# Exploring an antibody interface with a tRNA-modifying enzyme

The starting design is an antibody Fv whose heavy chain (HC) and light chain (LC) loops sit against a largely helical face of its target, the MTTase N-terminal domain of Ehrlichia chaffeensis tRNA-2-methylthio-N(6)-dimethylallyladenosine synthase.

Target: QGLYIKSYGCQMNVYDSLIMENIIKPLGFTVVNEPSEANIVILNTCHIREKASEKLYSELGKMRKIQETKDLTIVVAGCVAQAEGEQIFARAPFVDIVVGPQSIHTLPELIIKARR

Starting design: VH: EVQLQESGPSLVKPSQTLSLTCSVTGDLMRSDLISWIRKFPGNKLEYMGYISSTDRTYYHPSLKSRISITRDTSKNQYYLQLNSVTTEDTATYYCASGNLRVWGAGTTVTVSS VL: DIVLTQSPATLSVTPGDSVSLSCRASQSIDEYLHWYQQKSHESPRLLIKYASESVSGIPSRFSGSGSGTDFTLSINSVETEDFGMYFCQQDFPIPYTFGGGTKLEIK

Folding the sequences together gives this model.
């Protein structure tokens, strides 16, 4: 079971990505370097620049194509997740989980529920 | 392989509620959405909305006050309810899954007194 | 909502002709444009996904091109079984929207 995390923007996202790796690995996942090898993809974004949202949706489009051919759980995390919240689901209904920075510790539970 | 089949009344009177069922056979991927789409006379298609595997719903804004999409996972059935219909709701109604890759056969509903 | 404008509304051809159907989006939708065929009393059938990707079971005479706002479905050497309605559909973002259709009829 593969885990792919892609972080955008600020240095805080790198730290959050390490936390997410550590809390998700006990569920039986191994970090992979390509989204095509993953069963969970996390797009960890920081809403620092005006174009951050459009970059997120561009990357989500790529993940959607992979999801069509394999079992892939798509997670949006970080500042954009906090700022846009449920609107991410409206624009990208194929996203499974949206989690803000204050809630990253709930990810293992959310992943279990989304994958049951 | 997934198969979808719509069922419900073919005739509904104005001001009544249109209720349709989508019966699914085969296995949906857990991330699949079930969507409802209708085709009007004149071949115009309108996306109505979806329901997700976690009961998250989306409704087209033009229908938001009148539409409800629900499901019963024990029966593998999905339901469309459209309140206060008018003759403008006469259409062929479809359910679809897999980002509209798999469609039901469609059921034609006429709204007439 | 993203408006998809299809042209022409009707296209009359002789079997063996090659034709192109147009779909124009009101704003960029990158490659998230799909083409469907619908014959009378049938459900839509997916022909081309993501503007240009082939679909298993669809004859190779169907091909797609374009990105952004301008998209084309091409049918090389039309056969009598090809007549019917053709729709484009976009699916990023929601709500998903459809073009008004092109009727392909045999001259």

Numbering is sequential along each chain. Binder residues carry HC or LC, and unprefixed residues are the target's. The LC meets the charged R64, K65 and E68, CDR-H1 lies along Q67, K70, D71 and R115, and both chains touch P93.

Binding has not been measured, and every structure and outcome here is a computational prediction. Each mutant is built from and compared with the working design, the best so far.

## 1. LC Y50R and LC E53I

What's the verdict on these CDR-L2 replacements? Very unfavourable, with far weaker predicted binding.

In the working design, LC Y50 lies against K65 and E68 and hydrogen-bonds to E68, while LC E53 forms a salt bridge with K65. The mutant cannot be placed reliably, but adding positive charge and removing negative charge beside a lysine is a plausible cause.

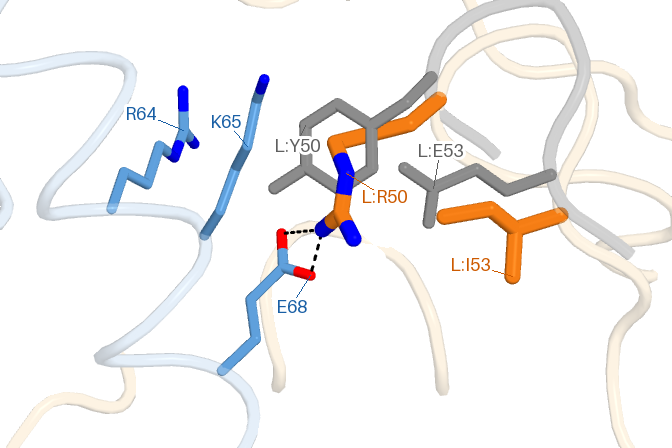
LC Y50R and LC E53I near R64, K65 and E68, with old side chains gray, new ones orange and target residues blue. Dashes in these pictures mark polar contacts in a single prediction; the text counts only contacts that most of the models share.

## 2. LC E31V and LC I94L

How would you characterise this mutant's binding? It is predicted to improve.

In CDR-L1, LC V31 gives up a salt bridge to K65 and finds no lasting partner. In CDR-L3, LC L94 keeps isoleucine's packing on A90 and P93 and adds a backbone-to-backbone hydrogen bond with A90. Leucine may seat the loop better, though neither replacement is tested alone. Both are carried forward.

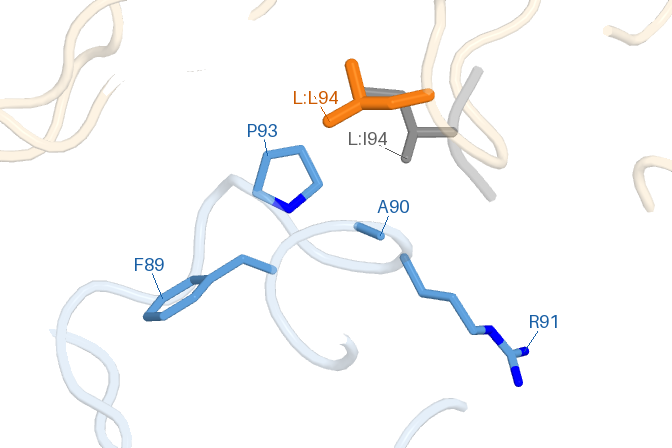
LC I94L beside F89, A90, R91 and P93.

## 3. HC L33I and HC N99E

True or false: this pair would cost the binder some of its binding? True, the predicted loss is large.

HC L33, in CDR-H1, rests on P93, and HC N99, in CDR-H3, only grazes R64 and E68. No dependable pose emerges for the mutant. Glutamate might be repelled by E68, or isoleucine's earlier branching might fit P93 poorly.

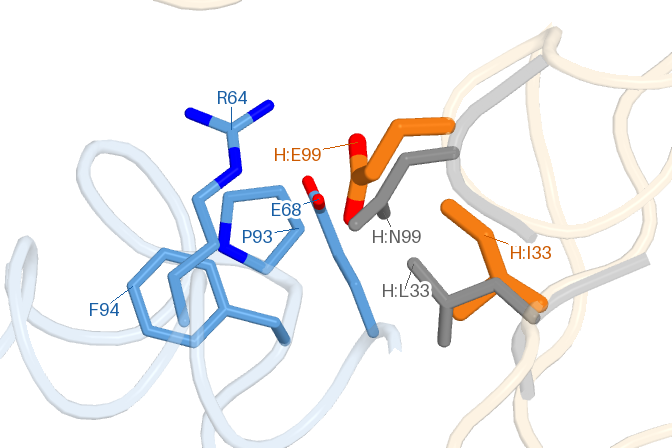
HC N99E and HC L33I with R64, E68, P93 and F94.

## 4. HC M29F and HC R30P

What's the verdict on these CDR-H1 neighbours? Favourable: predicted binding improves.

HC F29 keeps methionine's contacts with T69 and K70 and extends to D71. HC R30 has a salt bridge to D71 and a hydrogen bond to the R115 backbone, but also puts its positive charge near R115. Proline simply packs against both. Broader packing, less repulsion or a stiffer loop may outweigh the lost bonds. Both replacements stay.

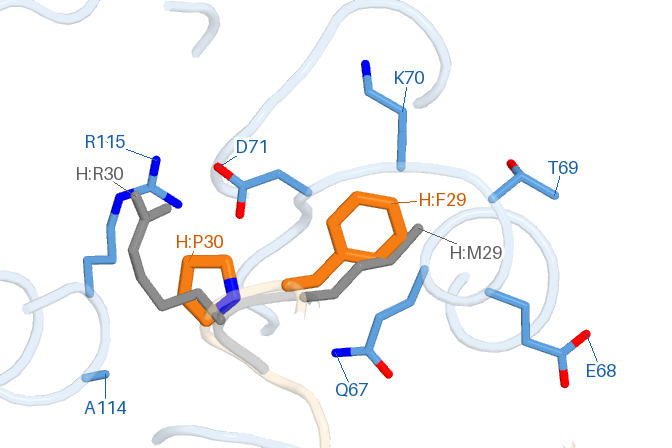
HC M29F and HC R30P beside Q67 to D71, A114 and R115.

## 5. HC P30M and LC D91Q

How does binding respond to this pair? It is predicted to be severely impaired.

HC M30 loses proline's packing on D71 and R115. In CDR-L3, LC Q91 abandons aspartate's salt bridge with R64, instead touching P93 and hydrogen-bonding to the R91 backbone. HC N99 also loses a hydrogen bond to R64. A neutral amide seems a poor substitute for the charge, although either replacement could be responsible.

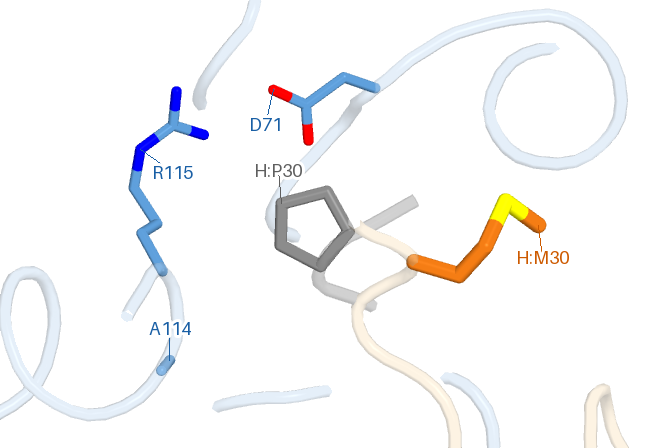
HC P30M near D71, A114 and R115.

## 6. HC S53D and LC Y32R

True or false: these replacements would weaken binding? True, and the predicted drop is steep.

HC S53, in CDR-H2, hydrogen-bonds to the A114 backbone, and LC Y32, in CDR-L1, brushes G61 and R64. The mutant's pose is uncertain. Aspartate cannot donate a hydrogen bond as serine can, and a new arginine may repel R64.

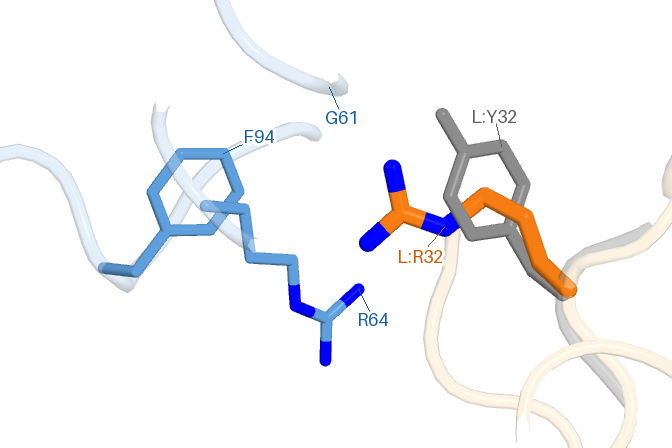
LC Y32R near G61, R64 and F94, with the mutant laid onto the working design's pose.

## 7. HC R101H and LC D91W

What's the verdict here? Unfavourable, with much weaker computed binding.

In CDR-H3, HC H101 packs against E68, which the arginine hardly reaches. LC W91 finds F94 but forfeits the salt bridge to R64. This again suggests that added packing does not make up for the missing charge pair.

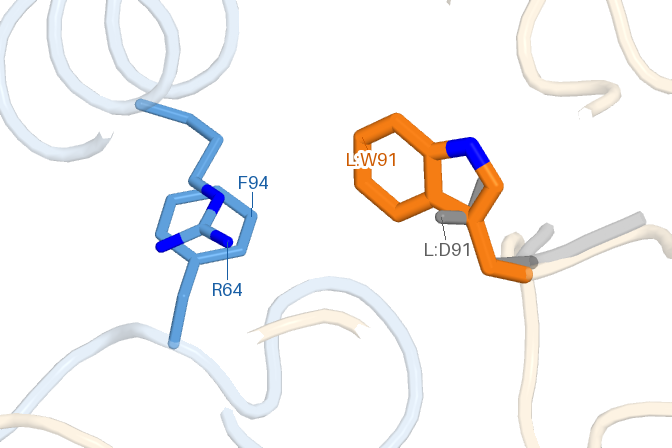
LC D91W between R64 and F94.

## 8. HC D55W and LC Y96W

How would you describe binding with these tryptophans? It is predicted to be essentially unchanged.

In CDR-H2, HC W55 drops a salt bridge to R116 and makes no stable contact. In CDR-L3, LC W96 rests on P93 as tyrosine does. HC S53 switches its hydrogen bond from A114 to D96. The R116 bridge looks dispensable, or its loss is offset. Neither replacement is kept.

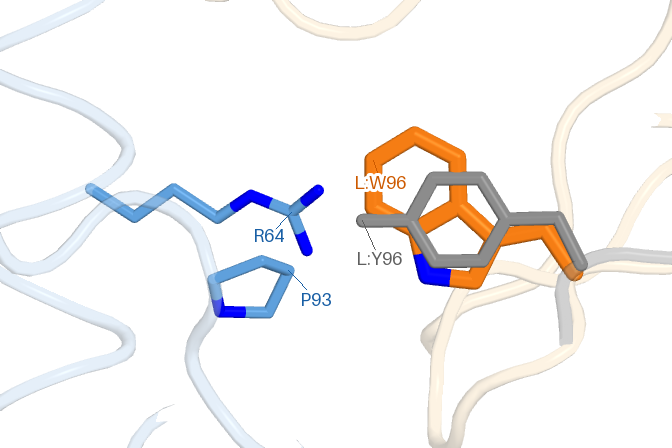
LC Y96W beside R64 and P93.

## 9. HC P30H and LC D91G

True or false: this mutant would give up some binding? True, it is expected to lose a great deal.

HC H30 retains proline's packing and adds hydrogen bonds to D71 and the R115 backbone. LC G91 has no side chain to offer R64, and nearby LC L94 loses its backbone bond to A90. Since the histidine gains contacts, suspicion falls on the missing aspartate, or on glycine loosening CDR-L3.

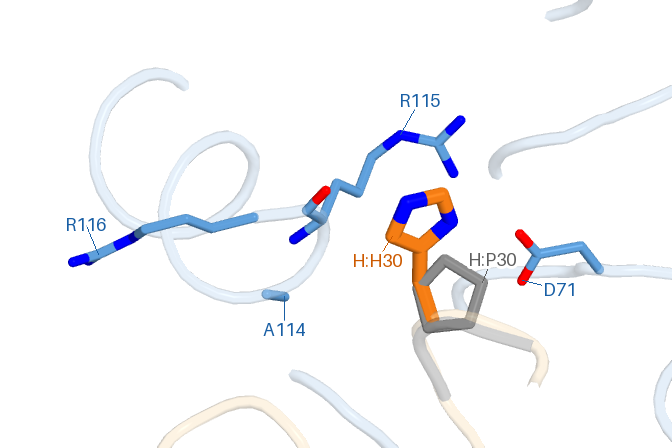
HC P30H with D71, A114, R115 and R116.

## 10. HC G98N and LC P93Y

What's the verdict on these CDR3 replacements? Favourable, with stronger predicted binding.

HC N98 just reaches E68, where glycine has no consistent contact. LC Y93 spreads across A90 and R91, whereas proline meets only R91. Meanwhile, LC D91 packs against R64 and LC Y96 gains a hydrogen bond to it. The pair may settle the loops around that arginine, and both join the working design.

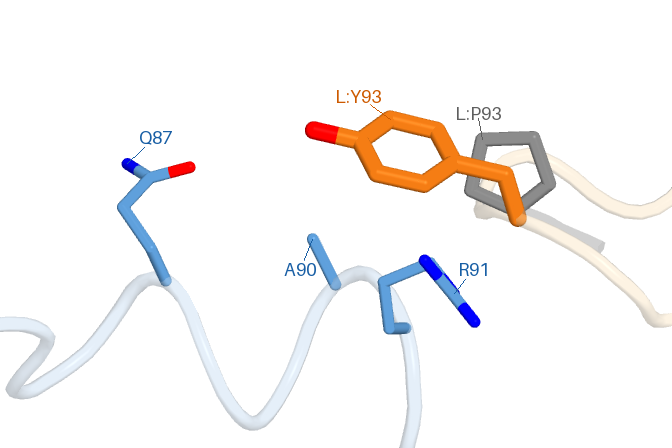
LC P93Y beside Q87, A90 and R91.

## 11. LC Y50Q and LC Y93I

How would you characterise binding without these tyrosines? It is greatly impaired in the prediction.

LC Q50 only skims K65, losing the ring's packing and its hydrogen bond to E68. HC N99 loses its bond to E68 too. LC I93 still covers A90 and R91, so LC position 50 is the likelier cause, consistent with the first mutant.

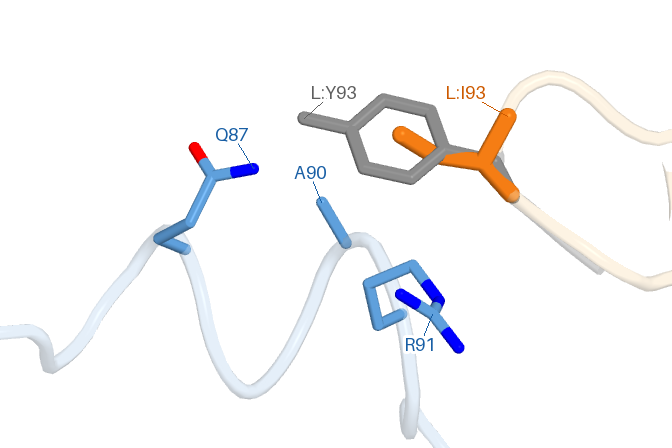
LC Y93I beside Q87, A90 and R91.

## 12. HC S31A and HC L33F

True or false: these CDR-H1 replacements would reduce binding? True, predicted binding falls.

HC S31 lies against Q67 and hydrogen-bonds to D96 and the L72 backbone. Alanine, lacking the hydroxyl, keeps only faint contact. HC F33 meets F94 in place of leucine's partner, P93. Both the lost bonds and the altered fit may matter.

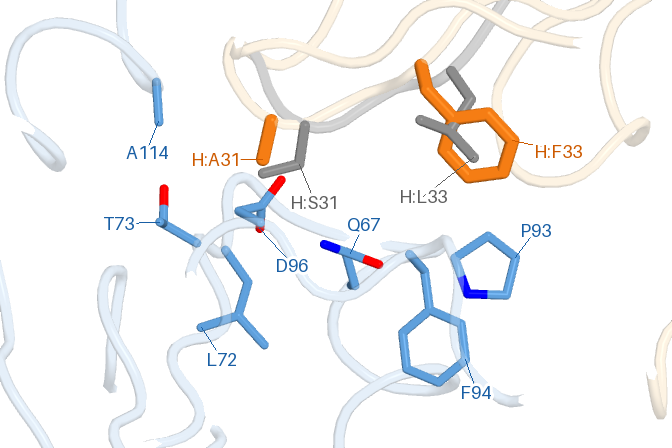
HC S31A and HC L33F among Q67, L72, T73, P93, F94, D96 and A114.

## 13. HC S31K and HC T54R

What's the verdict on adding these positive charges? Unfavourable, with weaker modelled binding.

HC K31 keeps the bond to L72 and forms salt bridges with D71 and D96. In CDR-H2, HC R54 leaves K113 and A114 to pair with D96 and hydrogen-bond to the P93 and V95 backbones. However, HC F29 and HC P30 slip off D71, and HC R56 loses its bond to P93. The long side chains may be displacing a good fit.

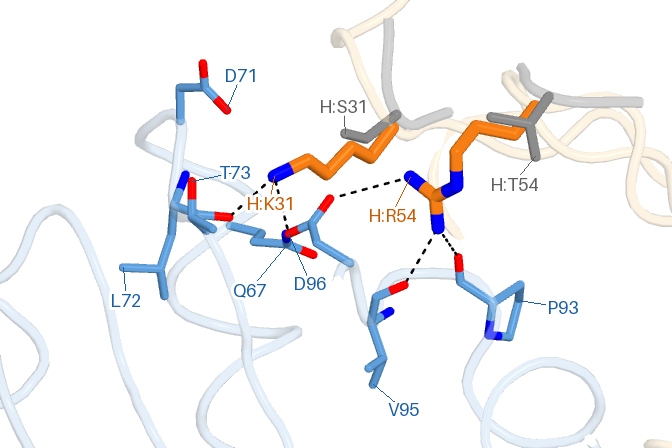
HC S31K and HC T54R with Q67, D71, L72, T73, P93, V95 and D96, the old binder laid onto the new pose.

## 14. LC E53D and LC L94A

How does binding fare with these shorter side chains? It is predicted to suffer badly.

LC D53 preserves the salt bridge to K65. LC A94 loses the packing on P93 and the backbone bond to A90, which it now scarcely touches. Leucine's bulk probably holds CDR-L3 in place, though the shorter acid could also shift the pose.

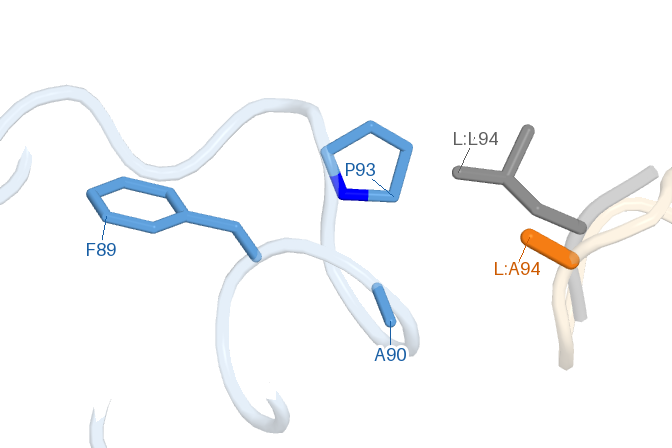
LC L94A near F89, A90 and P93.

## 15. HC F29Y and HC R56S

True or false: this pair would sacrifice some binding? True, the prediction shows a loss.

HC Y29 keeps phenylalanine's packing and adds a hydrogen bond to the T69 backbone. In CDR-H2, HC R56 lies on F89 and hydrogen-bonds to the P93 and V95 backbones, and serine keeps none of this. Its shorter reach is the likelier explanation.

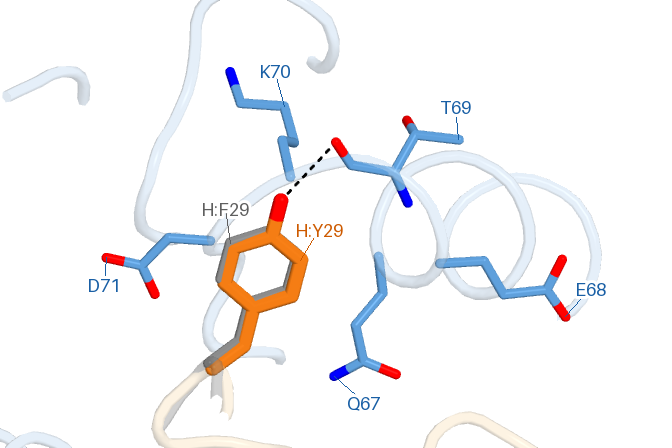
HC F29Y along Q67, E68, T69, K70 and D71.

## The resulting design

Mutant 10 is the best overall, with a confidently modelled interface and far better predicted binding than the start. It carries HC M29F, HC R30P, HC G98N, LC E31V, LC I94L and LC P93Y.

Final design: VH: EVQLQESGPSLVKPSQTLSLTCSVTGDLFPSDLISWIRKFPGNKLEYMGYISSTDRTYYHPSLKSRISITRDTSKNQYYLQLNSVTTEDTATYYCASNNLRVWGAGTTVTVSS VL: DIVLTQSPATLSVTPGDSVSLSCRASQSIDVYLHWYQQKSHESPRLLIKYASESVSGIPSRFSGSGSGTDFTLSINSVETEDFGMYFCQQDFYLPYTFGGGTKLEIK

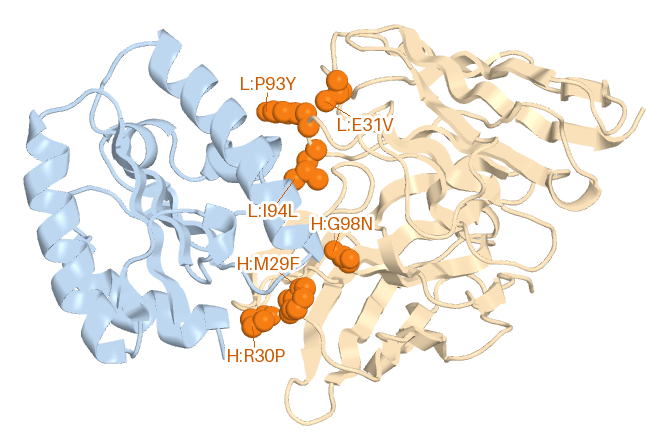
The final complex, with the target pale blue, the binder pale orange and side chains that differ from the start as orange spheres.

## What this target wants

Replacements come in pairs, so single-position preferences are inferences. On the charged helix, the predictions favor an acid at LC 91 for R64, supported by hydrogen bonds from HC N99 and LC Y96. They also favor tyrosine at LC 50 across K65 and E68, and glutamate at LC 53 for K65.

Around A90, R91 and P93, they favor well-fitted packing from LC Y93, LC L94 and HC L33, with HC R56 reaching the target backbone. In CDR-H1, they favor an aromatic ring at HC 29 along T69 to D71, proline at HC 30, and a small hydroxyl at HC 31 for L72 and D96.

They argue against removing the acid at LC 91, shrinking LC L94 or HC R56, crowding long basic side chains around D96, and placing arginine beside R64 or K65. Salt bridges from LC 31, HC 30 and HC 55 appear expendable, and extra polar contacts do not by themselves improve predicted binding.